The binder, an antibody Fv, covers a patch of strands, loops and a short helix on the beta-grasp domain of human glutamine synthetase. The surface mixes glutamates with exposed aromatic and aliphatic side chains, and includes the arginine that ends the domain.

Target sequence: EKVQAMYIWIDGTGEGLRCKTRTLDSEPKCVEELPEWNFDGSSTLQSEGSNSDMYLVPAAMFRDPFRKDPNKLVLCEVFKYNR

Starting design: VH: EVQLVQSGAEVKKPGESLKISCKGSGYKFTVFYMGWVRQMPGKGLEWMGIIQLDDSVARYSPSFQGQVTISADKSITTAYLQWSSLKASDTAMYYCARARRRGINYLYDLWGQGTLVTVSS VL: DIVMTQTPLSSPVTLGQPASISCRSSQSVLYSDGKNYLSWLQQRPGQPPRLLIYEASNRASGVPDRFSGSGAGTDFTLKISRVEAEDVGVYYCMQTFLLPYTFGGGTKVEIK

Co-folded model of the target and the binder:
């Protein structure tokens, strides 16, 4: 019952779209149930985050029109670790 | 019933290790976050850190970074707080608190009963 | 770190009378989404904290309507319209705007 969630955000130039797809264990019912996704952090791979990490924070969730239910498209905002 | 149940009180000596637990039940564990909060005897509340339960990525208060480890095992819906070497100053009540995303940050909507940790020689 | 300052430290109140607790933050906790990232917690004697108010003014589920929150930006108030015996305890404001999250020092409400 895996769900494909394509996270979509605007890059730092403000002109391009970026995306990455993440597999979830169950269907999210609303945008708040979607996990955040950190990147560009320290090289440590433990469950410890770092102050240099950036976070994709889900802002809106839509049905994926190509993969279809239960898969999702997720518009994200990008924040520093502390917001 | 939705609840957080923490492990029982601990009496330890300085230098010993300790791992206390917080088990969530009655809800979909991985869509939430778990925070840890310290309350020293007769004092107020201090935020220690938070973990995203979906992927076990933790963030810490600078005051506790490197002093404790926050972790989780989603297969048994349990979050952990761990010390490698306890100090007498670690004597306190420790609460876990469930959080959900609300807006851009987290709302702590459910608290565990607390685990009293006493560290004395 | 955002410093949260609560007043008064202690609020002895006659049963059935109102109580008012103030919380001030060292910087605004209002974000551009229109939300104040400010919560109020209640800790009864010997019990864990309990969420009362979130986003400055929203009552959490199961919280009696005698509790109300107000304010914005840096200045916030929790009011209990008619204090009952069960309201004895310590009340904390908590900001969740910027890591590390921080609490006020607490206000003890007691019956005189």
């Amino acid at each position: 019952e895996k769900v494909q969630a394509m996270y979509i955000w605007i890059d730092g130039t403000g002109e391009g779209l970026r995306c990455k797809t993440r597999t979830l264990d169950s269907e999210p019912k609303c945008v708040e149930e979607l996990p955040e996704w950190n990147f560009d952090g320290s090289s440590t791979l433990q469950s410890e985050g770092s102050n240099s990490d950036m976070y994709l924070v889900p802002a809106a969730m839509f049905r994926d029109p190509f993969r279809k239910d239960p898969n999702k498209l997720v518009l994200c905002e990008v924040f520093k670790y502390n917001r | 019933e939705v609840q957080l149940v923490q492990s029982g009180a601990e009496v330890k000596k300085p230098g010993e290790s300790l791992k206390i637990s917080c088990k969530g039940s009655g809800y979909k564990f991985t869509v939430f976050y778990m925070g840890w909060v310290r309350q020293m005897p007769g004092k107020g509340l201090e935020w220690m850190g938070i973990i995203q339960l979906d992927d076990s990525v933790a963030r810490y208060s600078p005051s506790f970074q490197g002093q404790v480890t926050i972790s989780a095992d989603k297969s048994i819906t349990t979050a952990y707080l761990q010390w490698s070497s306890l100090k007498a100053s670690d004597t306190a009540m420790y609460y876990c608190a469930r959080a959900r995303r609300r807006g851009i940050n987290y709302l702590y909507d459910l608290w565990g009963q607390g685990t009293l940790v006493t560290v004395s020689s | 770190d955002i410093v949260m300052t609560q007043t008064p430290l202690s609020s002895p109140v006659t049963l059935g009378q109102p109580a008012s607790i103030s919380c001030r933050s060292s910087q605004s906790v209002l974000y551009s989404d229109g939300k104040n990232y400010l919560s109020w917690l209640q800790q009864r004697p010997g019990q864990p904290p309990r969420l009362l108010i979130y986003e400055a003014s929203n009552r959490a589920s199961g919280v009696p309507d005698r509790f109300s929150g107000s304010g914005a930006g840096t200045d916030f108030t929790l009011k209990i319209s008619r204090v009952e015996a069960e309201d004895v305890g310590v009340y904390y404001c908590m900001q969740t705007f910027l890591l590390p999250y921080t609490f006020g020092g607490g206000t003890k409400v007691e019956i005189k």

All structures and outcomes here come from a structure prediction model rather than from measurement, so real binding may differ. Numbering is sequential along each chain, with H: and L: marking the heavy and light chains and target residues left unprefixed.

At the start, CDR-H2 lies against R22, P35 and E36, while CDR-H1 reaches S26 and E33. CDR-H3 stretches from the helix at V31 to F79 and R83, and the light chain covers F79 and Y81 to R83. This is the first working design, the one on which mutants are built and against which they are judged.

The first mutant combines A to W at position H:58, I to E at H:104, N to Y at H:105 and Y to H at H:106, and the modelled interaction gets much weaker. Originally H:A58 shares a backbone hydrogen bond with G49, H:I104 rests on F79, H:N105 grazes R83, and H:Y106 hydrogen-bonds to E36 and R83. The mutant cannot be placed reliably, so the cause is unresolved.

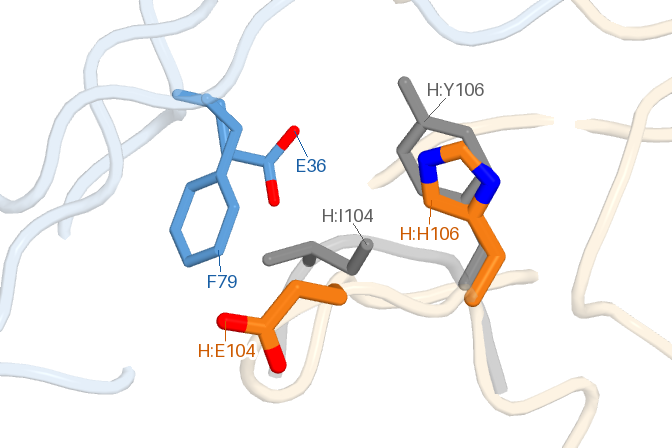
I to E at H:104 and Y to H at H:106 are overlaid on the mutant's pose, with old side chains gray, new ones orange and target residues E36 and F79 blue. Only one of the repeated predictions is pictured each time, with dashes for its possible hydrogen bonds; the discussion ignores those that don't recur across predictions.

With V to I at position H:31, predicted affinity increases slightly. Both side chains lean against E33 in the helix, and the extra carbon may fill that contact a little better. The substitution enters the working design.

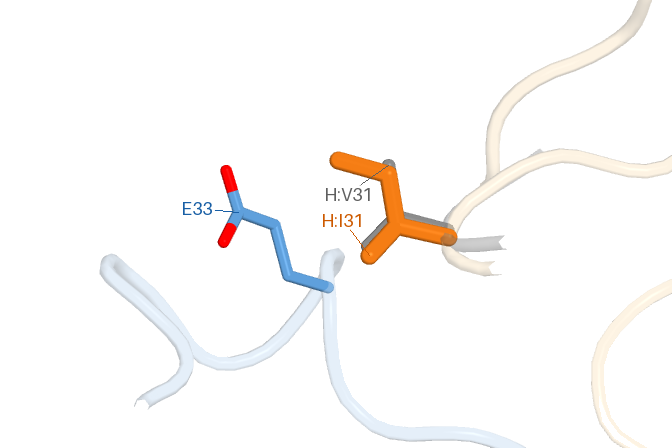
V to I at H:31, beside E33.

Pairing K to Y at position H:28 with Q to L at H:52 gives a far poorer predicted binder. H:K28 hydrogen-bonds to S26, while H:Q52 lies over P35 and E36 and bonds to the E36 backbone. Leucine cannot make that bond, a plausible cost, but the mutant's pose is uncertain and neither substitution is isolated.

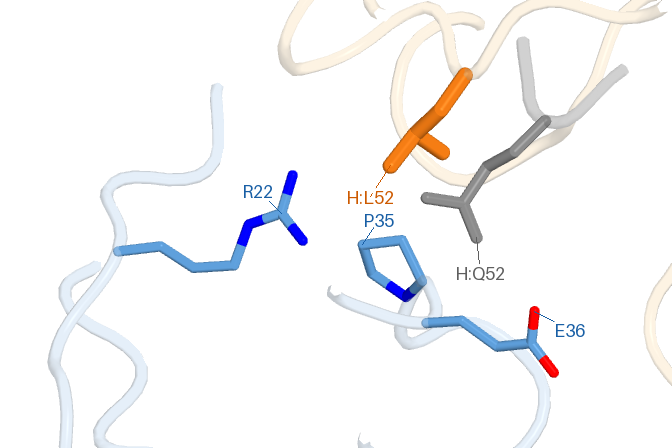
Q to L at H:52, with R22, P35 and E36.

R to V at position H:59, R to Y at H:101, I to W at H:104 and L to S at L:99 are together computed to be strongly unfavorable. H:R59 normally forms a salt bridge with E36, and H:R101 bonds to the backbone of V31 and L34. H:I104 and L:L99 sit against F79 and N82 respectively. No dependable pose emerges, though losing both arginines probably removes important polar anchors.

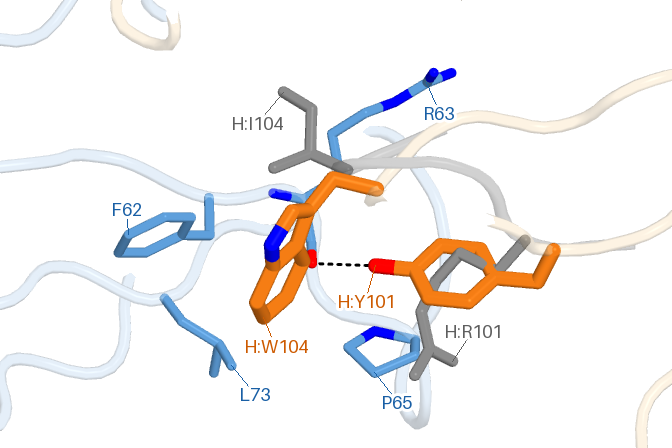
R to Y at H:101 and I to W at H:104, overlaid on the mutant's pose near F62, R63, P65 and L73.

L to I at position L:99 leaves predicted affinity about the same. Either isomer touches N82 and keeps a backbone hydrogen bond to it. New bonds elsewhere, from H:Y60 to Y81 and L:Y31 to E77, bring no clear benefit, and the working design stands.

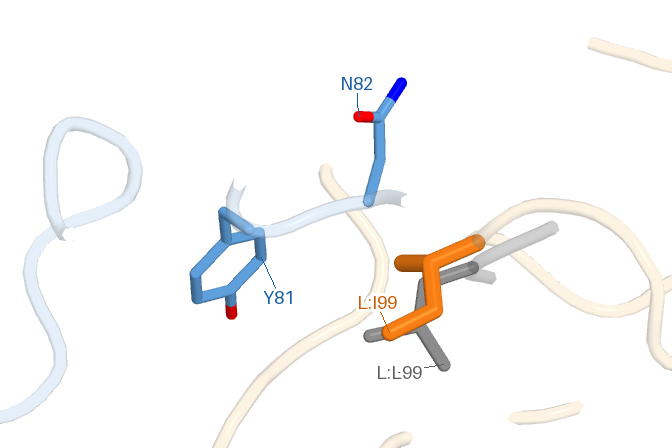
L to I at L:99, next to Y81 and N82.

After R to W at position H:59, the modelled interaction is much weaker. This CDR-H2 arginine pairs with E36, lies along Y55 and Y81, and bonds to the Y81 backbone. The mutant has no trustworthy placement, but a rigid, neutral ring presumably suits this site less than a long, positive side chain.

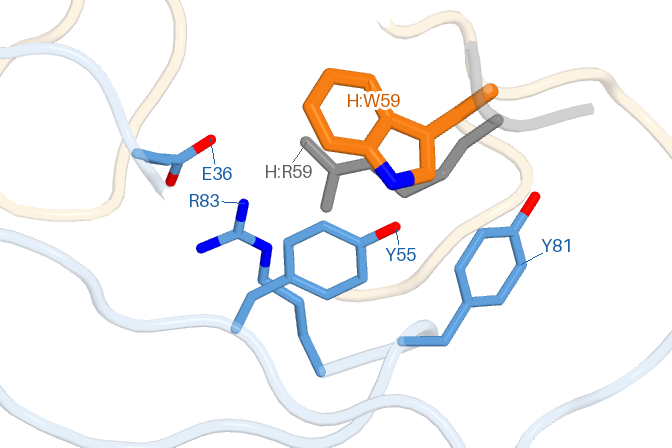
R to W at H:59, among E36, Y55, Y81 and R83.

L to E at position L:98 is computed to be roughly neutral. The CDR-L3 leucine rests against R83, whereas the glutamate only brushes N82 and forms no salt bridge. H:Y33 and H:R101 gain contacts with E36, but the substitution is not kept.

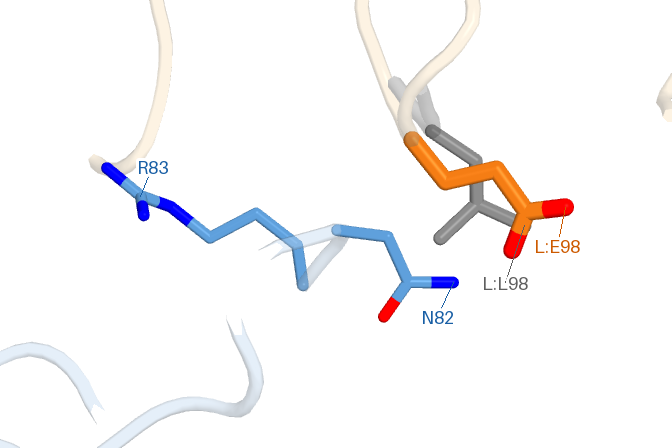
L to E at L:98, with N82 and R83.

Predicted affinity decreases sharply with I to K at position H:31, D to V at H:54, V to A at H:57 and R to I at H:101. The old residues supply packing on E33, a salt bridge to R22, a faint touch on N38 and Y55, and bonds to the V31 and L34 backbone, respectively. Losing the polar contacts may matter, but the mutant's position is too uncertain to tell.

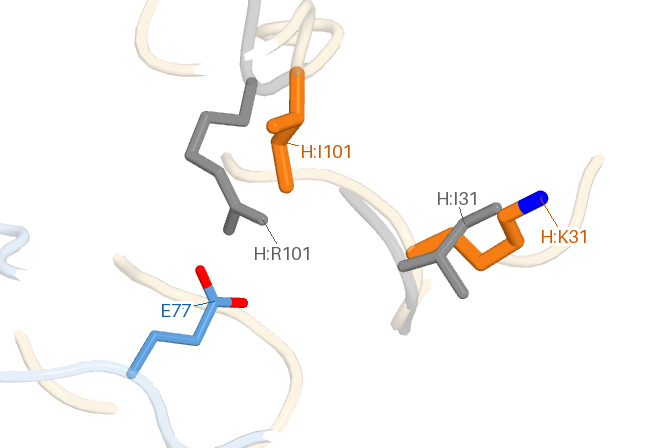
R to I at H:101 and I to K at H:31, overlaid on the mutant's pose with E77.

D to Y at position H:54 with L to I at L:99 makes a better predicted binder. H:Y54 gives up the aspartate's salt bridge to R22, keeps P35, and adds packing on L24 and a hydrogen bond to the D25 backbone. L:I99 holds N82 as before and is neutral alone, so the tyrosine probably drives the gain by covering nonpolar surface. Both substitutions are carried forward.

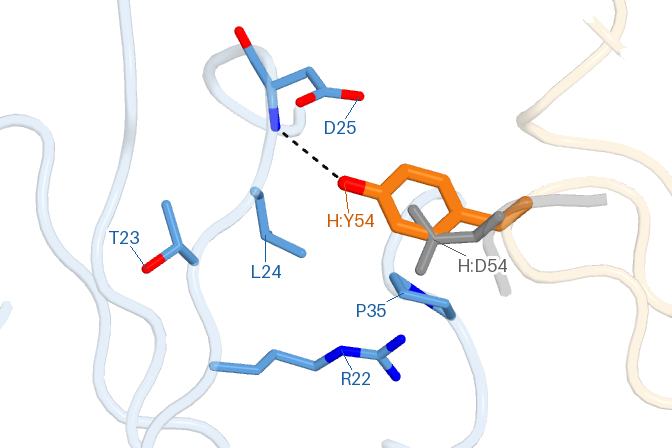
D to Y at H:54, with R22, L24, D25 and P35.

A mutant with V to Q at position H:57, R to G at H:59, Y to N at L:31 and F to Q at L:97 is expected to be a weaker binder. H:Q57 gains a hydrogen bond to N38, but glycine forfeits the E36 salt bridge and most contact with Y55 and Y81. L:31 lets go of E77 and F79, and L:97 of R83. These losses seem to outweigh the new bond.

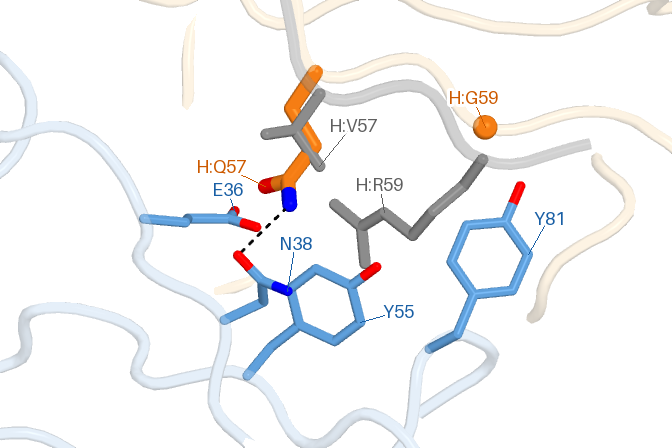
R to G at H:59 and V to Q at H:57, with E36, N38, Y55 and Y81.

The modelled interaction hardly changes with I to F at position H:104, F to L at L:97, L to M at L:98 and I to Y at L:99. H:F104 extends to A59 and E77, L:M98 stays on R83, and L:Y99 adds contact with it. However, L:97 loses its backbone bond to R83 and the heavy chain loosens at S26 and Y81. Gains and losses may cancel, and nothing is adopted.

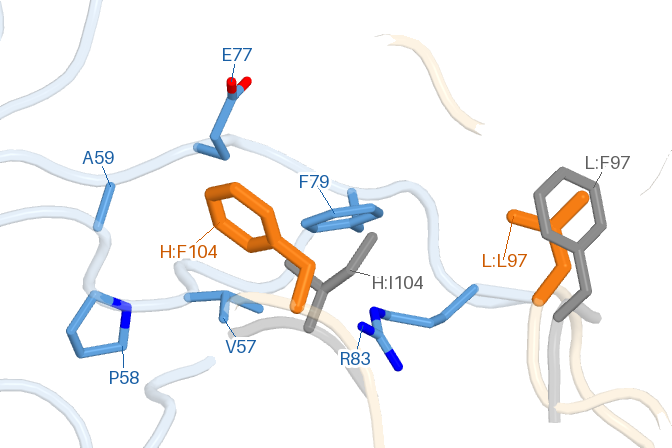
I to F at H:104 and F to L at L:97, with V57, A59, E77, F79 and R83.

Q to Y at position H:52 is computed to be highly unfavorable. The glutamine fits against P35 and bonds to the E36 backbone, while the tyrosine mutant finds no convincing pose. Together with the earlier leucine mutant, this suggests that the site needs a slim side chain able to hydrogen-bond.

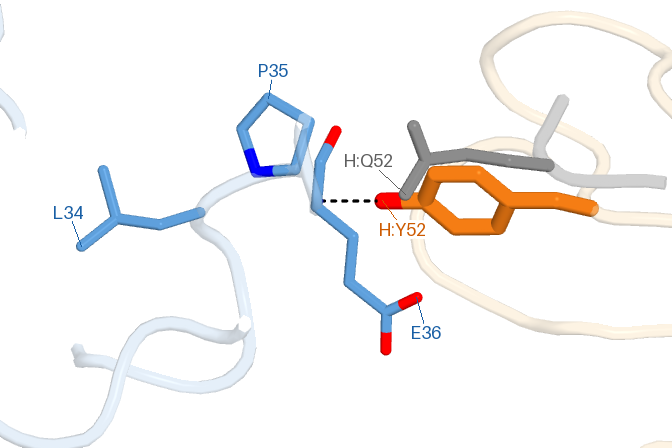
Q to Y at H:52, beside L34, P35 and E36.

Combining Y to V at position H:33 with Y to L at L:31 yields a far poorer predicted binder. H:Y33 lies against E36, and L:Y31 covers F79 while bonding to E77. Neither replacement keeps a steady contact, perhaps for lack of reach, although their separate costs are unknown.

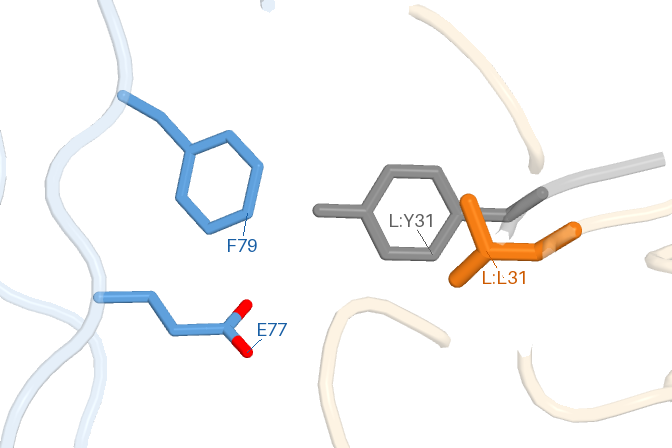
Y to L at L:31, with E77 and F79.

With I to R at position H:104 and Y to F at L:101, predicted affinity holds about level. The arginine keeps F79 and R83 but leaves V57 and brings its positive charge near that of R83. Either ring at L:101 only skims R83. The working design is unchanged.

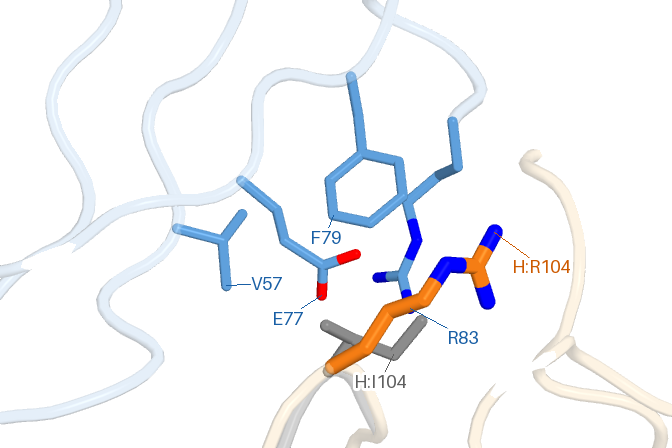
I to R at H:104, among V57, E77, F79 and R83.

Y to F at both positions H:54 and L:31 gives a comparable predicted binder. The hydrogen bonds to D25 and E77 disappear, while H:F54 stays on L24 and P35 and L:F31 on F79. The rings therefore seem to matter more than their hydroxyls, though new contacts elsewhere may compensate. The tyrosines are retained.

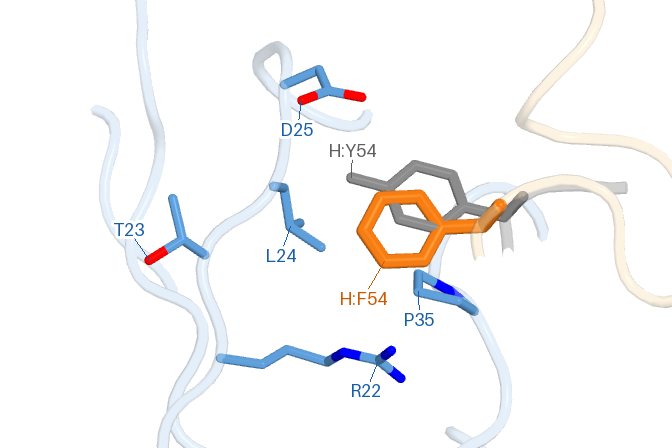
Y to F at H:54, with R22, L24, D25 and P35.

On its own, I to R at position H:104 has little effect on the modelled interaction. Of the isoleucine's contacts with V57, F79 and R83, only F79 remains. The arginine's aliphatic stem may be enough to cover that ring, but the mutant is not taken forward.

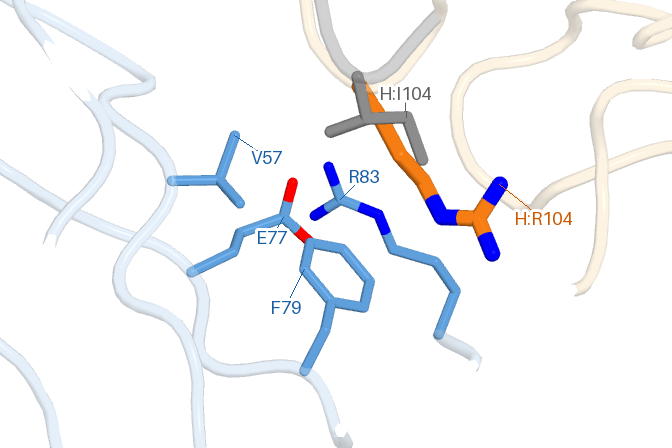
I to R at H:104, with V57, E77, F79 and R83.

I to R at position H:104, Y to K at H:106, L to E at L:98 and Y to F at L:101 together make the modelled interaction stronger. H:K106 replaces a hydrogen bond to E36 with a salt bridge, and L:E98 trades packing on R83 for another. H:R104 rests on F79 and bonds to the R83 backbone, while L:F101 has no stable contact. Only the lysine is untested in earlier mutants, but the glutamate also pairs differently here, so the gain may reflect both charge pairs. All four substitutions are kept.

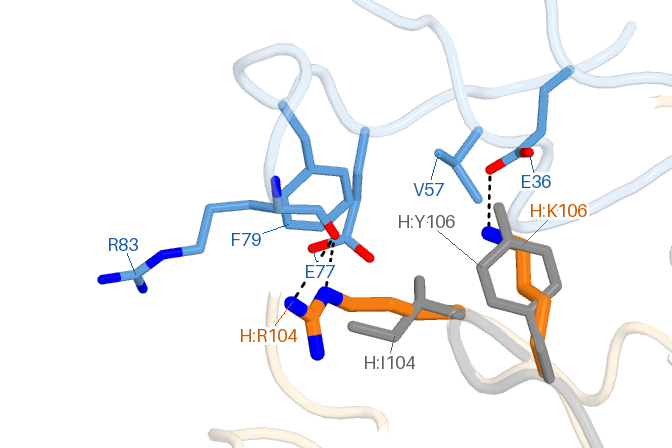
I to R at H:104 and Y to K at H:106, with E36, V57, E77, F79 and R83.

This mutant is the best design overall and is expected to be a much stronger binder than the start, although its interface is predicted with only moderate confidence. Its new residues are H:I31, H:Y54, H:R104, H:K106, L:E98, L:I99 and L:F101.

Final design: VH: EVQLVQSGAEVKKPGESLKISCKGSGYKFTIFYMGWVRQMPGKGLEWMGIIQLYDSVARYSPSFQGQVTISADKSITTAYLQWSSLKASDTAMYYCARARRRGRNKLYDLWGQGTLVTVSS VL: DIVMTQTPLSSPVTLGQPASISCRSSQSVLYSDGKNYLSWLQQRPGQPPRLLIYEASNRASGVPDRFSGSGAGTDFTLKISRVEAEDVGVYYCMQTFEIPFTFGGGTKVEIK

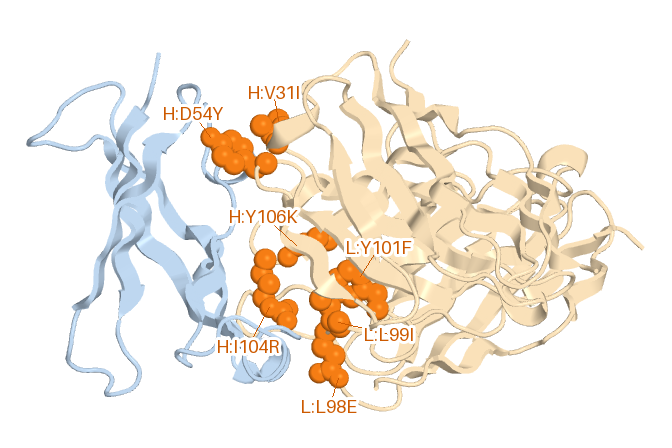
The whole final complex, with the target pale blue, the binder pale orange and side chains that differ from the start as orange spheres.

The predictions favor a binder that surrounds E36, with positive side chains at H:59 and H:106, tyrosine at H:33, and glutamine at H:52 to bond to its backbone. They also favor aromatic rings at H:54 over L24 and P35 and at L:31 over F79. Arginine at H:101 holds the backbone around the helix, and isoleucine at H:31 helps slightly on E33. Acidic residues at H:55 and L:98 meet R22 and R83, though the latter pair appears only in combination with other substitutions. H:104 and L:99 tolerate several large side chains that preserve contact with F79 and N82, respectively. The clearest things to avoid are bulky aromatics at H:52 and H:59. On the less direct evidence of combined substitutions, the predictions also disfavor removing H:R101 or replacing the rings at H:33 and L:31 with smaller side chains.